# Fitting a helical minibinder to a bacterial heme-binding protein

The site on this bacterial heme-binding protein mixes hydrophobic side chains from helices and loops with exposed backbone and a few charged groups. Its chemical problem is how to cover an uneven, oily surface while leaving polar atoms with either water or a hydrogen-bonding partner.

Target sequence, possibly one domain of the protein: MPELTLEYANHLIATGISAAEAEGMKAVFAIVDTGANLVAFARMDDAWLASNELAIAKARTSVIFQAPTAALAAPIEIGKPALHFDHVHSPGLLLVGGGVPLLDTDGTLIGGLGASGGSPDQDDALARAASS

Starting binder, 80 residues: SEYDRLARAFPPVAYAMKLLVRQALRRGMSADEVHALVDAVVDGLARAGVRLADQYRQLARAMKERFGSREELRAYFMNN

In silico complex, binder last:
């Protein structure tokens, strides 16, 4: 993987959009750098507007934890509902699938990617497809 | 304290933990709920093979030992 350039970020987003189209999904994609600052963003036509903030939050969360956000998701049966998606309108950590860290060929963190538009499992699959 | 020593040893992990705990406290979680959330996150990271999982676990254990009340958690994570 090269360094995180806008050109590379746009390539990842294009890959994610193609994967979403193959599944009949409308999604939002966001890419942030290692400082969790937005580098690239795309919203597919007719994607749900709340997905804009969710995709960005997932990308940021994956960078902060250096982990897929699916790994941060806790089953609701082991804890209180604080892990629900009830804060979709408030930027912050988002502990739900759809965010993945972007790594170079040496495994060094170069950024994060977030995808949002379906269920957590669908979003995780999109994020993994876009970044592979 | 043990938590402070570990936080200095693993700054990216300590930063992530701080953000997690602050968000949980802003959502009104009790101390028990905060510790349960942190444990669940650590377990998820370990299951996923995340490289820093052991460091997260060490801080989580030290956090439980030092911060037994919501007020102690707030004093450390919200007021500093």
């Amino acid at each position: 993987m090269p360094e995180l350039t806008l050109e590379y970020a746009n390539h990842l987003i294009a890959t994610g959009i193609s994967a979403a189209e193959a599944e009949g999904m409308k999604a939002v994609f966001a890419i942030v750098d290692t400082g969790a600052n937005l580098v690239a963003f795309a919203r597919m036509d007719d994607a749900w507007l709340a997905s804009n903030e969710l995709a960005i939050a997932k990308a940021r969360t994956s960078v902060i934890f250096q982990a897929p956000t699916a790994a941060l998701a806790a089953p609701i049966e082991i804890g209180k509902p604080a892990l629900h998606f009830d804060h979709v309108h408030s930027p912050g950590l988002l502990l739900v699938g759809g965010g993945v860290p972007l790594l170079d060929t040496d495994g060094t963190l170069i950024g994060g990617l977030g995808a949002s538009g379906g269920s957590p499992d669908q979003d995780d699959a999109l994020a993994r497809a876009a970044s592979s | 304290s043990e938590y402070d020593r570990l936080a200095r040893a693993f700054p990216p992990v300590a930063y992530a933990m701080k953000l997690l705990v602050r968000q949980a406290l802003r959502r009104g979680m009790s101390a028990d709920e905060v510790h349960a959330l942190v444990d669940a996150v650590v377990d998820g990271l370990a299951r996923a093979g995340v490289r820093l999982a052991d460091q997260y676990r060490q801080l989580a254990r030290a956090m439980k030992e030092r911060f037994g009340s919501r007020e102690e958690l707030r004093a450390y994570f919200m007021n500093n």

All structures and effects on binding described here are computed, not measured. Each design makes one edit to the running best, initially the starting binder, and edited positions always belong to the binder.

## 1. A to F at position 16

With A to F applied at position 16, predicted binding is greatly reduced. In binder helix 2, A16 rests its methyl group against target I64 and F65. The phenylalanine variant has no reliable docking arrangement, which suggests that the surfaces lie too close for a ring. Alanine stays.

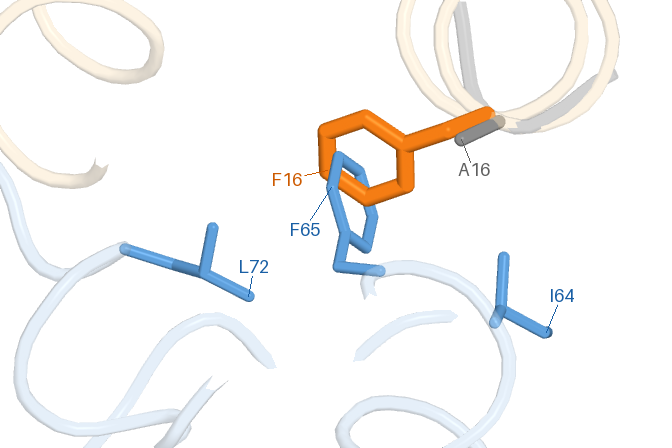
A to F at position 16, laid onto the earlier pose, with the old side chain gray, the new one orange and target I64, F65 and L72 blue. Each close-up shows one of several predicted models, with close polar atoms joined by dashes; the discussion ignores those that don't recur across predictions.

## 2. L to D at position 19

The complex with L to D at position 19 is predicted to be far weaker than that of the running best. L19, also in helix 2, lies against target I64 and L93; with aspartate, the binder cannot be placed with confidence. Burying a carboxylate among hydrocarbons probably costs hydration that nothing repays, and leucine is retained.

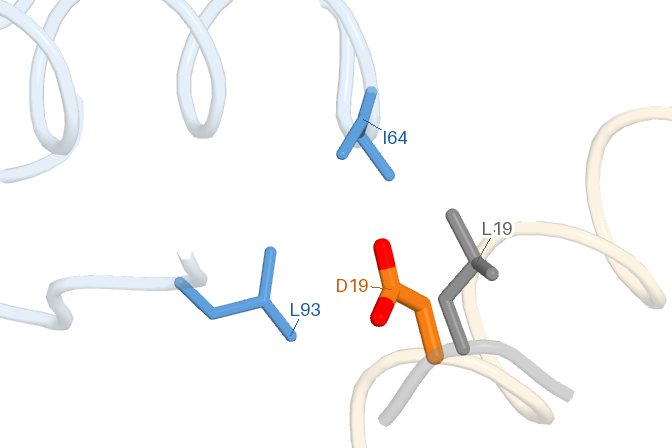
L to D at position 19, beside target I64 and L93.

## 3. A to L at position 16

The computed effect of A to L at position 16 is strongly unfavorable. Alanine's fit against target I64 and F65 gives way to an uncertain binding mode. Since both an aliphatic and an aromatic replacement fare badly, size is the likely obstacle, and A16 remains.

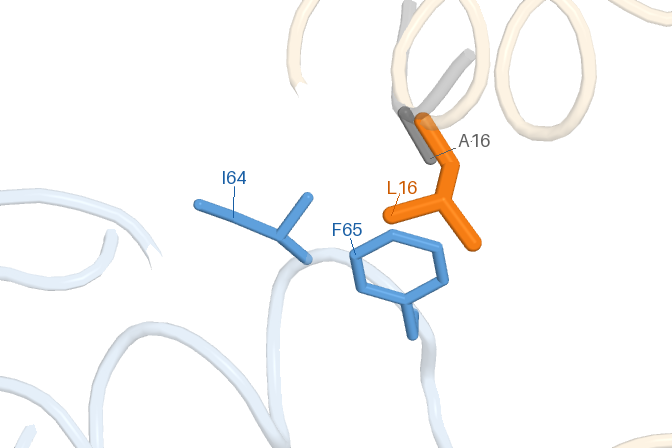
A to L at position 16, laid onto the earlier pose beside target I64 and F65.

## 4. G to L at position 44

Position 44 goes from G to L, and expected affinity falls sharply. G44 in helix 3 only grazes target A71, yet the leucine variant yields no convincing complex. Glycine, which is kept, may matter because its lack of a side chain lets the helix approach closely.

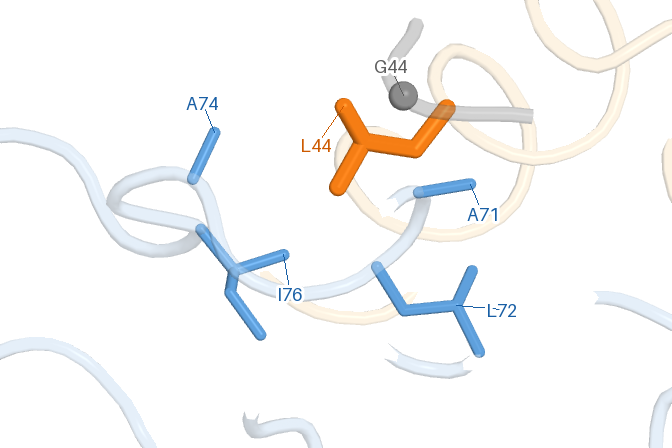
G to L at position 44, with target A71, L72, A74 and I76.

## 5. R to S at position 27

The variant with R to S at position 27 is modelled to bind more strongly than the running best. Arginine in helix 2 leans on target H87, whereas serine meets target L83. A short side chain may let this part of the helix settle more comfortably. The edit is carried forward.

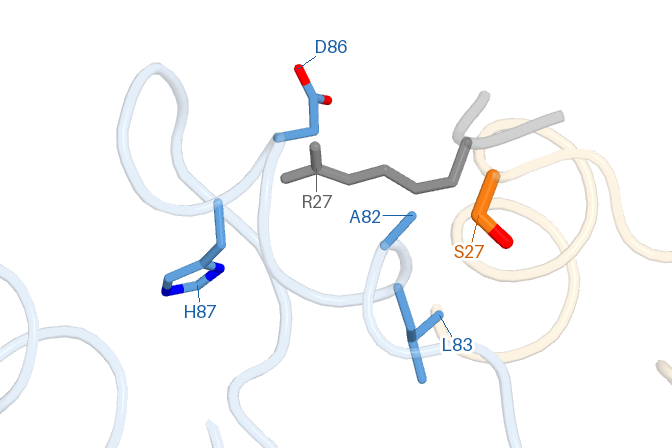
R to S at position 27, with target A82, L83, D86 and H87.

## 6. L to D at position 37

With L to D at position 37, predicted recognition is much poorer than in the running best. L37 in helix 3 covers target L83, and aspartate leaves the binder without a dependable placement. As at position 19, a charge seems a poor substitute for a hydrophobic contact. Leucine stays.

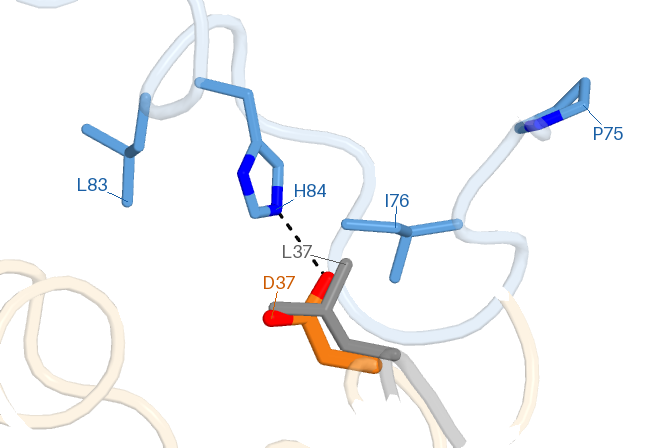
L to D at position 37, with target P75, I76, L83 and H84.

## 7. R to E at position 66

With R to E applied at position 66, predicted binding is roughly maintained. Neither side chain at this helix 4 position keeps in contact with the target, which probably explains why even a charge reversal matters little. The edit is not adopted.

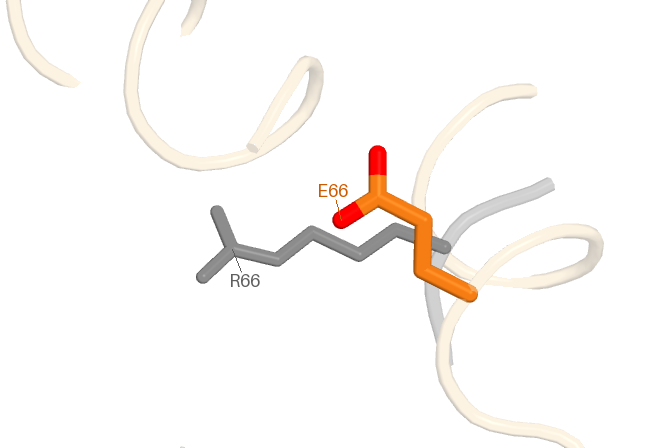
R to E at position 66, with no target residue near enough to draw.

## 8. V to P at position 13

The complex with V to P at position 13 is predicted to be tighter than that of the running best. Neither residue, in helix 2, steadily touches the target, although elsewhere binder M29 gains a contact with target G79. Proline restricts the backbone and might adjust the helix, but the contacts do not establish a cause. P13 joins S27 in the running best.

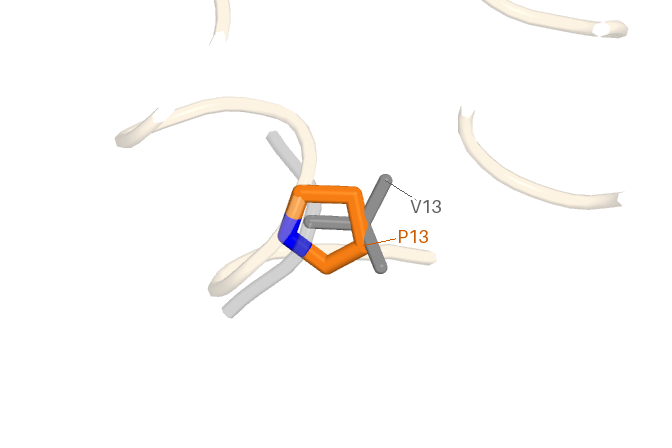
V to P at position 13, with no target residue close enough to show.

## 9. L to F at position 20

The computed effect of L to F at position 20 is strongly unfavorable. L20 in helix 2 nestles against target F65 and L93. Phenylalanine keeps both and also reaches target P75 and L95, but binder M29 loses target G79, and binder L37 loses target L83. The ring may gain its local contacts by wedging neighboring surfaces apart. Leucine is retained.

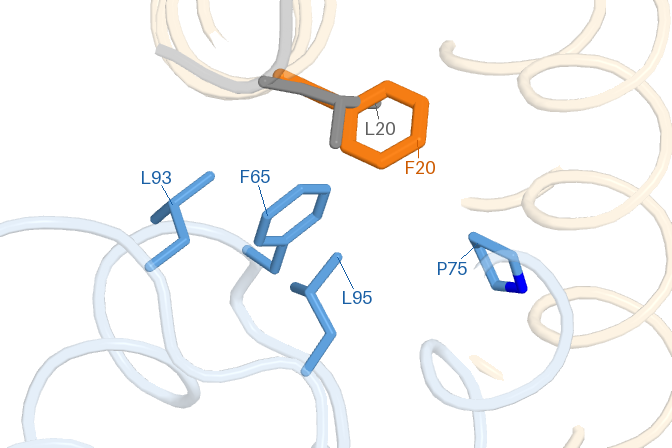
L to F at position 20, among target F65, P75, L93 and L95.

## 10. L to I at position 45

Position 45 goes from L to I, and expected affinity improves. Both isomers reach from helix 3 to target L72, so no new partner explains the gain. Branching nearer the backbone may present the same hydrophobic volume in a better shape. I45 is carried forward with P13 and S27.

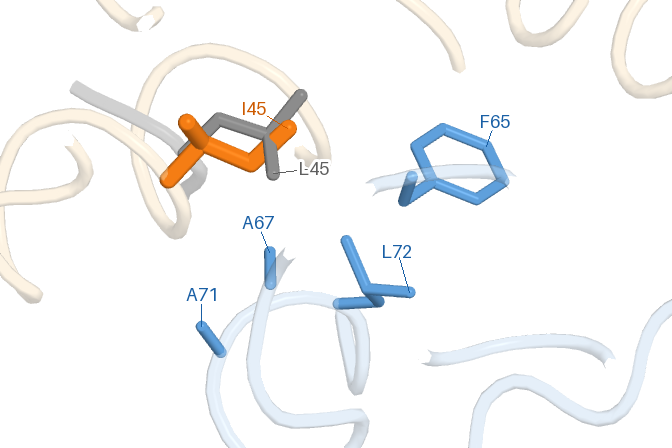
L to I at position 45, with target F65, A67, A71 and L72.

## 11. Y to F at position 56

The variant with Y to F at position 56 is modelled to bind about as strongly as the running best. Y56 in helix 4 lies against target F65 and hydrogen-bonds to its backbone. Phenylalanine preserves only the packing, suggesting that the hydroxyl's bond does little more than repay the loss of water. Tyrosine stays.

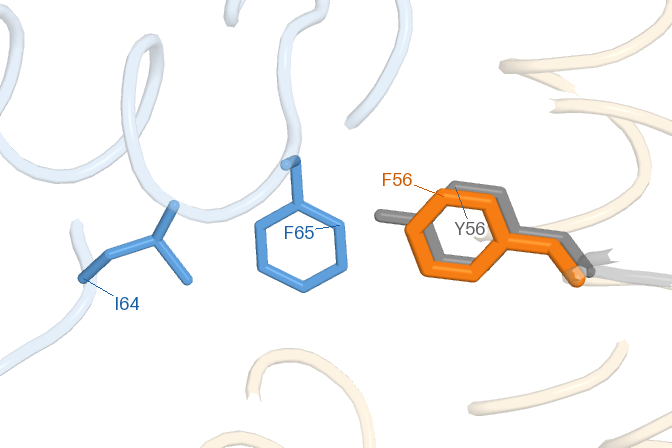
Y to F at position 56, beside target I64 and F65.

## 12. R to K at position 26

With R to K at position 26, predicted recognition about equals that of the running best. R26 in helix 2 forms a salt bridge with target D86. Lysine keeps the charge but finds no lasting partner, while binder R51 gains a hydrogen bond to target Q66. The bridge may be worth little, or its loss may be offset. Arginine remains.

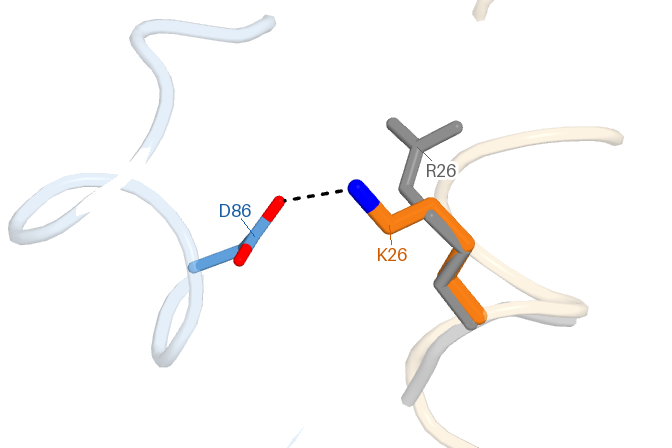
R to K at position 26, near target D86.

## 13. G to I at position 44

With G to I applied at position 44, predicted binding drops steeply. Glycine skims target A71, whereas isoleucine, like leucine before it, leaves the docking unresolved. Both generally favor helices more than glycine does, so crowding is the likelier explanation. G44 is kept.

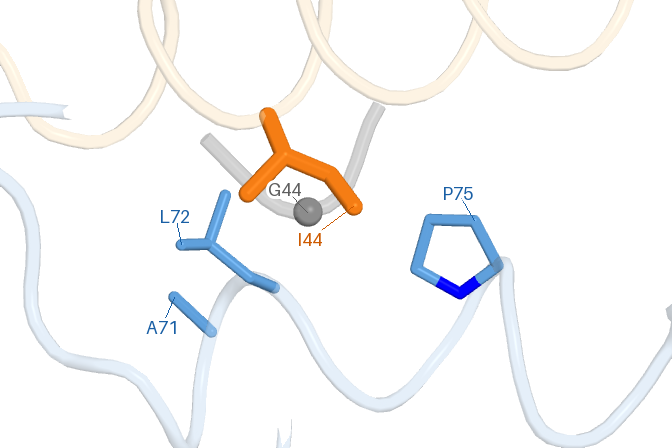
G to I at position 44, with target A71, L72 and P75.

## 14. R to N at position 26

The complex with R to N at position 26 is predicted to be about as tight as that of the running best. Asparagine gives up the bridge to target D86 without a steady replacement, and binder E33 pairs with target K80. Positive charge at position 26 thus appears dispensable, though compensation is again possible. The running best is unchanged.

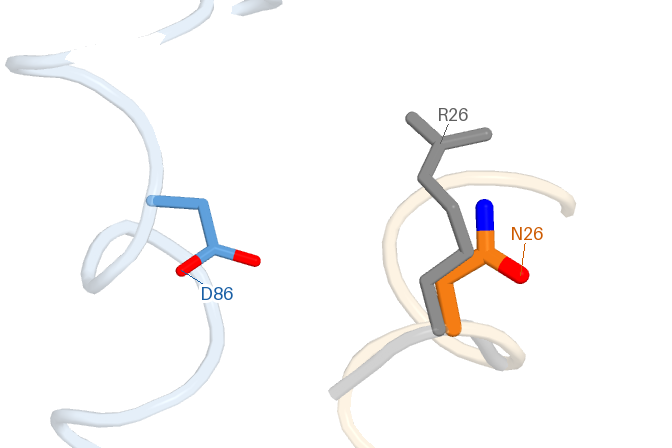
R to N at position 26, near target D86.

## 15. A to E at position 48

The computed effect of A to E at position 48 is essentially neutral. A48 in helix 3 just brushes target A71; glutamate lies along target P68 and A71 and forms a salt bridge with target R128. The cost of ordering and partly dehydrating this flexible side chain may cancel those gains. Alanine stays.

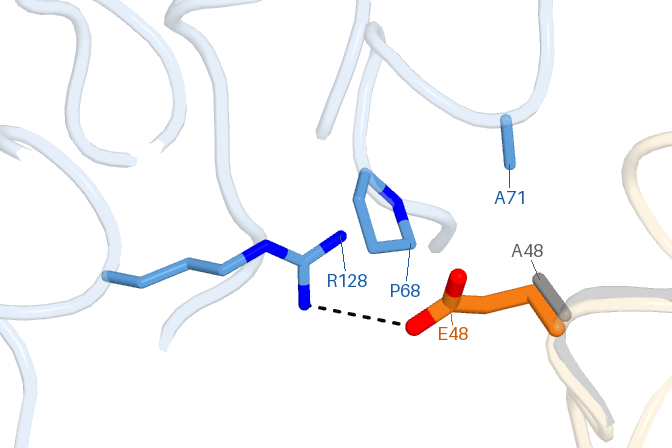
A to E at position 48, with target P68, A71 and R128.

## 16. A to L at position 48

Position 48 goes from A to L, and expected affinity worsens. Leucine presses more fully on target A71, while binder Q23 gains contact with target D86 and binder R51 hydrogen-bonds to target Q66. These additions do not explain the decline. Perhaps bulk here carries a cost that glutamate's salt bridge offsets and leucine cannot. The edit is dropped.

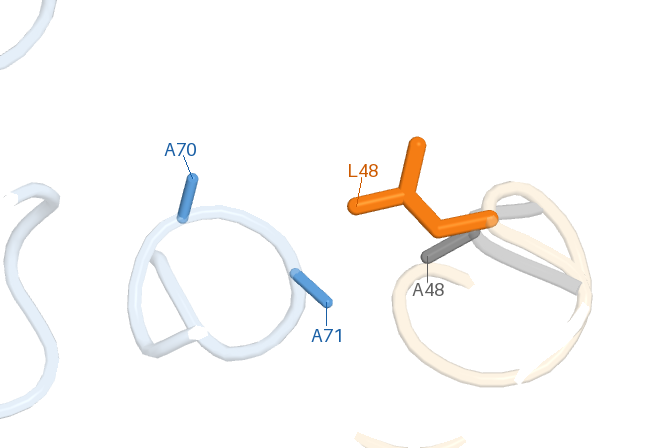
A to L at position 48, beside target A70 and A71.

## 17. L to Q at position 52

The variant with L to Q at position 52 is modelled to bind about as well as the running best. In a binder loop, leucine rests on target Q66, and glutamine hydrogen-bonds to it instead. This polar target side chain seems to accept either kind of partner. L52 remains.

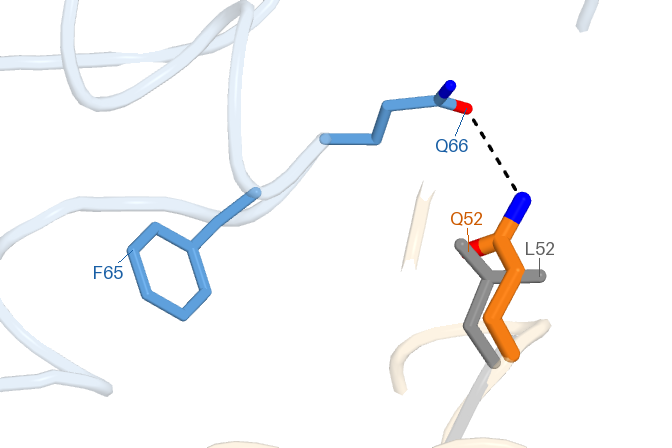
L to Q at position 52, beside target F65 and Q66.

## 18. V to M at position 41

With V to M at position 41, predicted recognition is poorer than in the running best. V41 in helix 3 lightly touches target F65, A71, L72 and L95, while methionine bears more firmly on F65 and L72. Binder E33 gains a salt bridge with target K80 as binder R26 loses its bridge to target D86. That bridge seemed dispensable earlier, so a shift in packing is the likelier cause. Valine is kept.

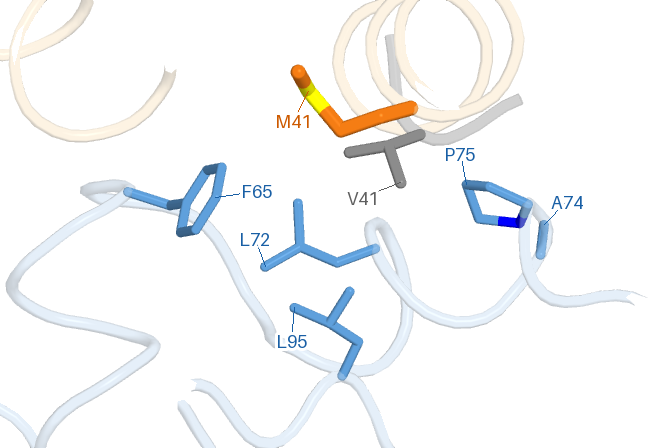
V to M at position 41, among target F65, L72, A74, P75 and L95.

## 19. S to W at position 27

With S to W applied at position 27, predicted binding is reduced. In the running best, serine only grazes target A82 and L83. Tryptophan lies against L83, but binder Q23 loses its hydrogen bond to that residue's backbone and binder L37 loses its packing there. Binder E33 gains a salt bridge with target K80. With arginine also faring worse than serine, the position appears to suit a small residue, and S27 stays.

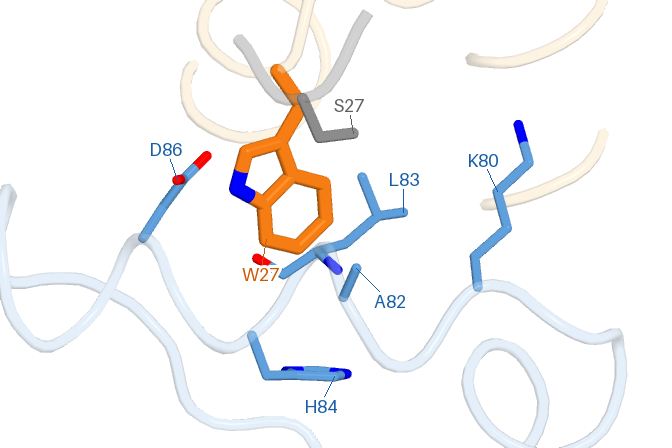
S to W at position 27, with target K80, A82, L83, H84 and D86.

## What the target asks of a binder

The best design overall combines V to P at position 13, R to S at position 27 and L to I at position 45. It is predicted to bind far better than the start, through a confidently modelled interface.

Final sequence: SEYDRLARAFPPPAYAMKLLVRQALRSGMSADEVHALVDAVVDGIARAGVRLADQYRQLARAMKERFGSREELRAYFMNN

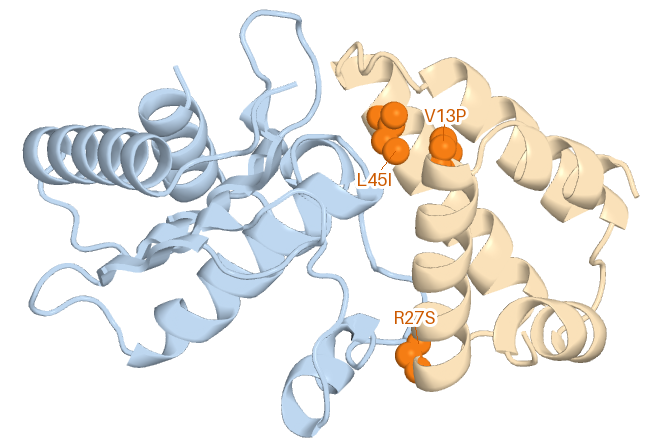
The final complex, with the target pale blue, the binder pale orange and the side chains that differ from the start as orange spheres.

The predictions favor a closely fitted hydrophobic face. Binder A16, L19 and L20 cover target I64, F65 and L93, while binder L37 meets target L83 and binder I45 meets target L72. Alanine is preferred at 16, leucine at 19, 20 and 37, and isoleucine at 45, and either tyrosine or phenylalanine serves at 56. Binder Q23 hydrogen-bonds to the backbone of target L83 and L93, and binder M29 and V50 add packing, although no edit tests these residues.

The predictions also favor leaving room, with glycine at 44, serine at 27 and valine at 41, while proline at 13 appears to help indirectly. They argue against added bulk at 16, 20, 27, 41 and 44, against leucine at 48, and against aspartate at 19 or 37. Polar contacts gained or lost at 26, 48, 52 and 56 change little, so on this surface the fit of each side chain seems to matter more than how many partners it reaches.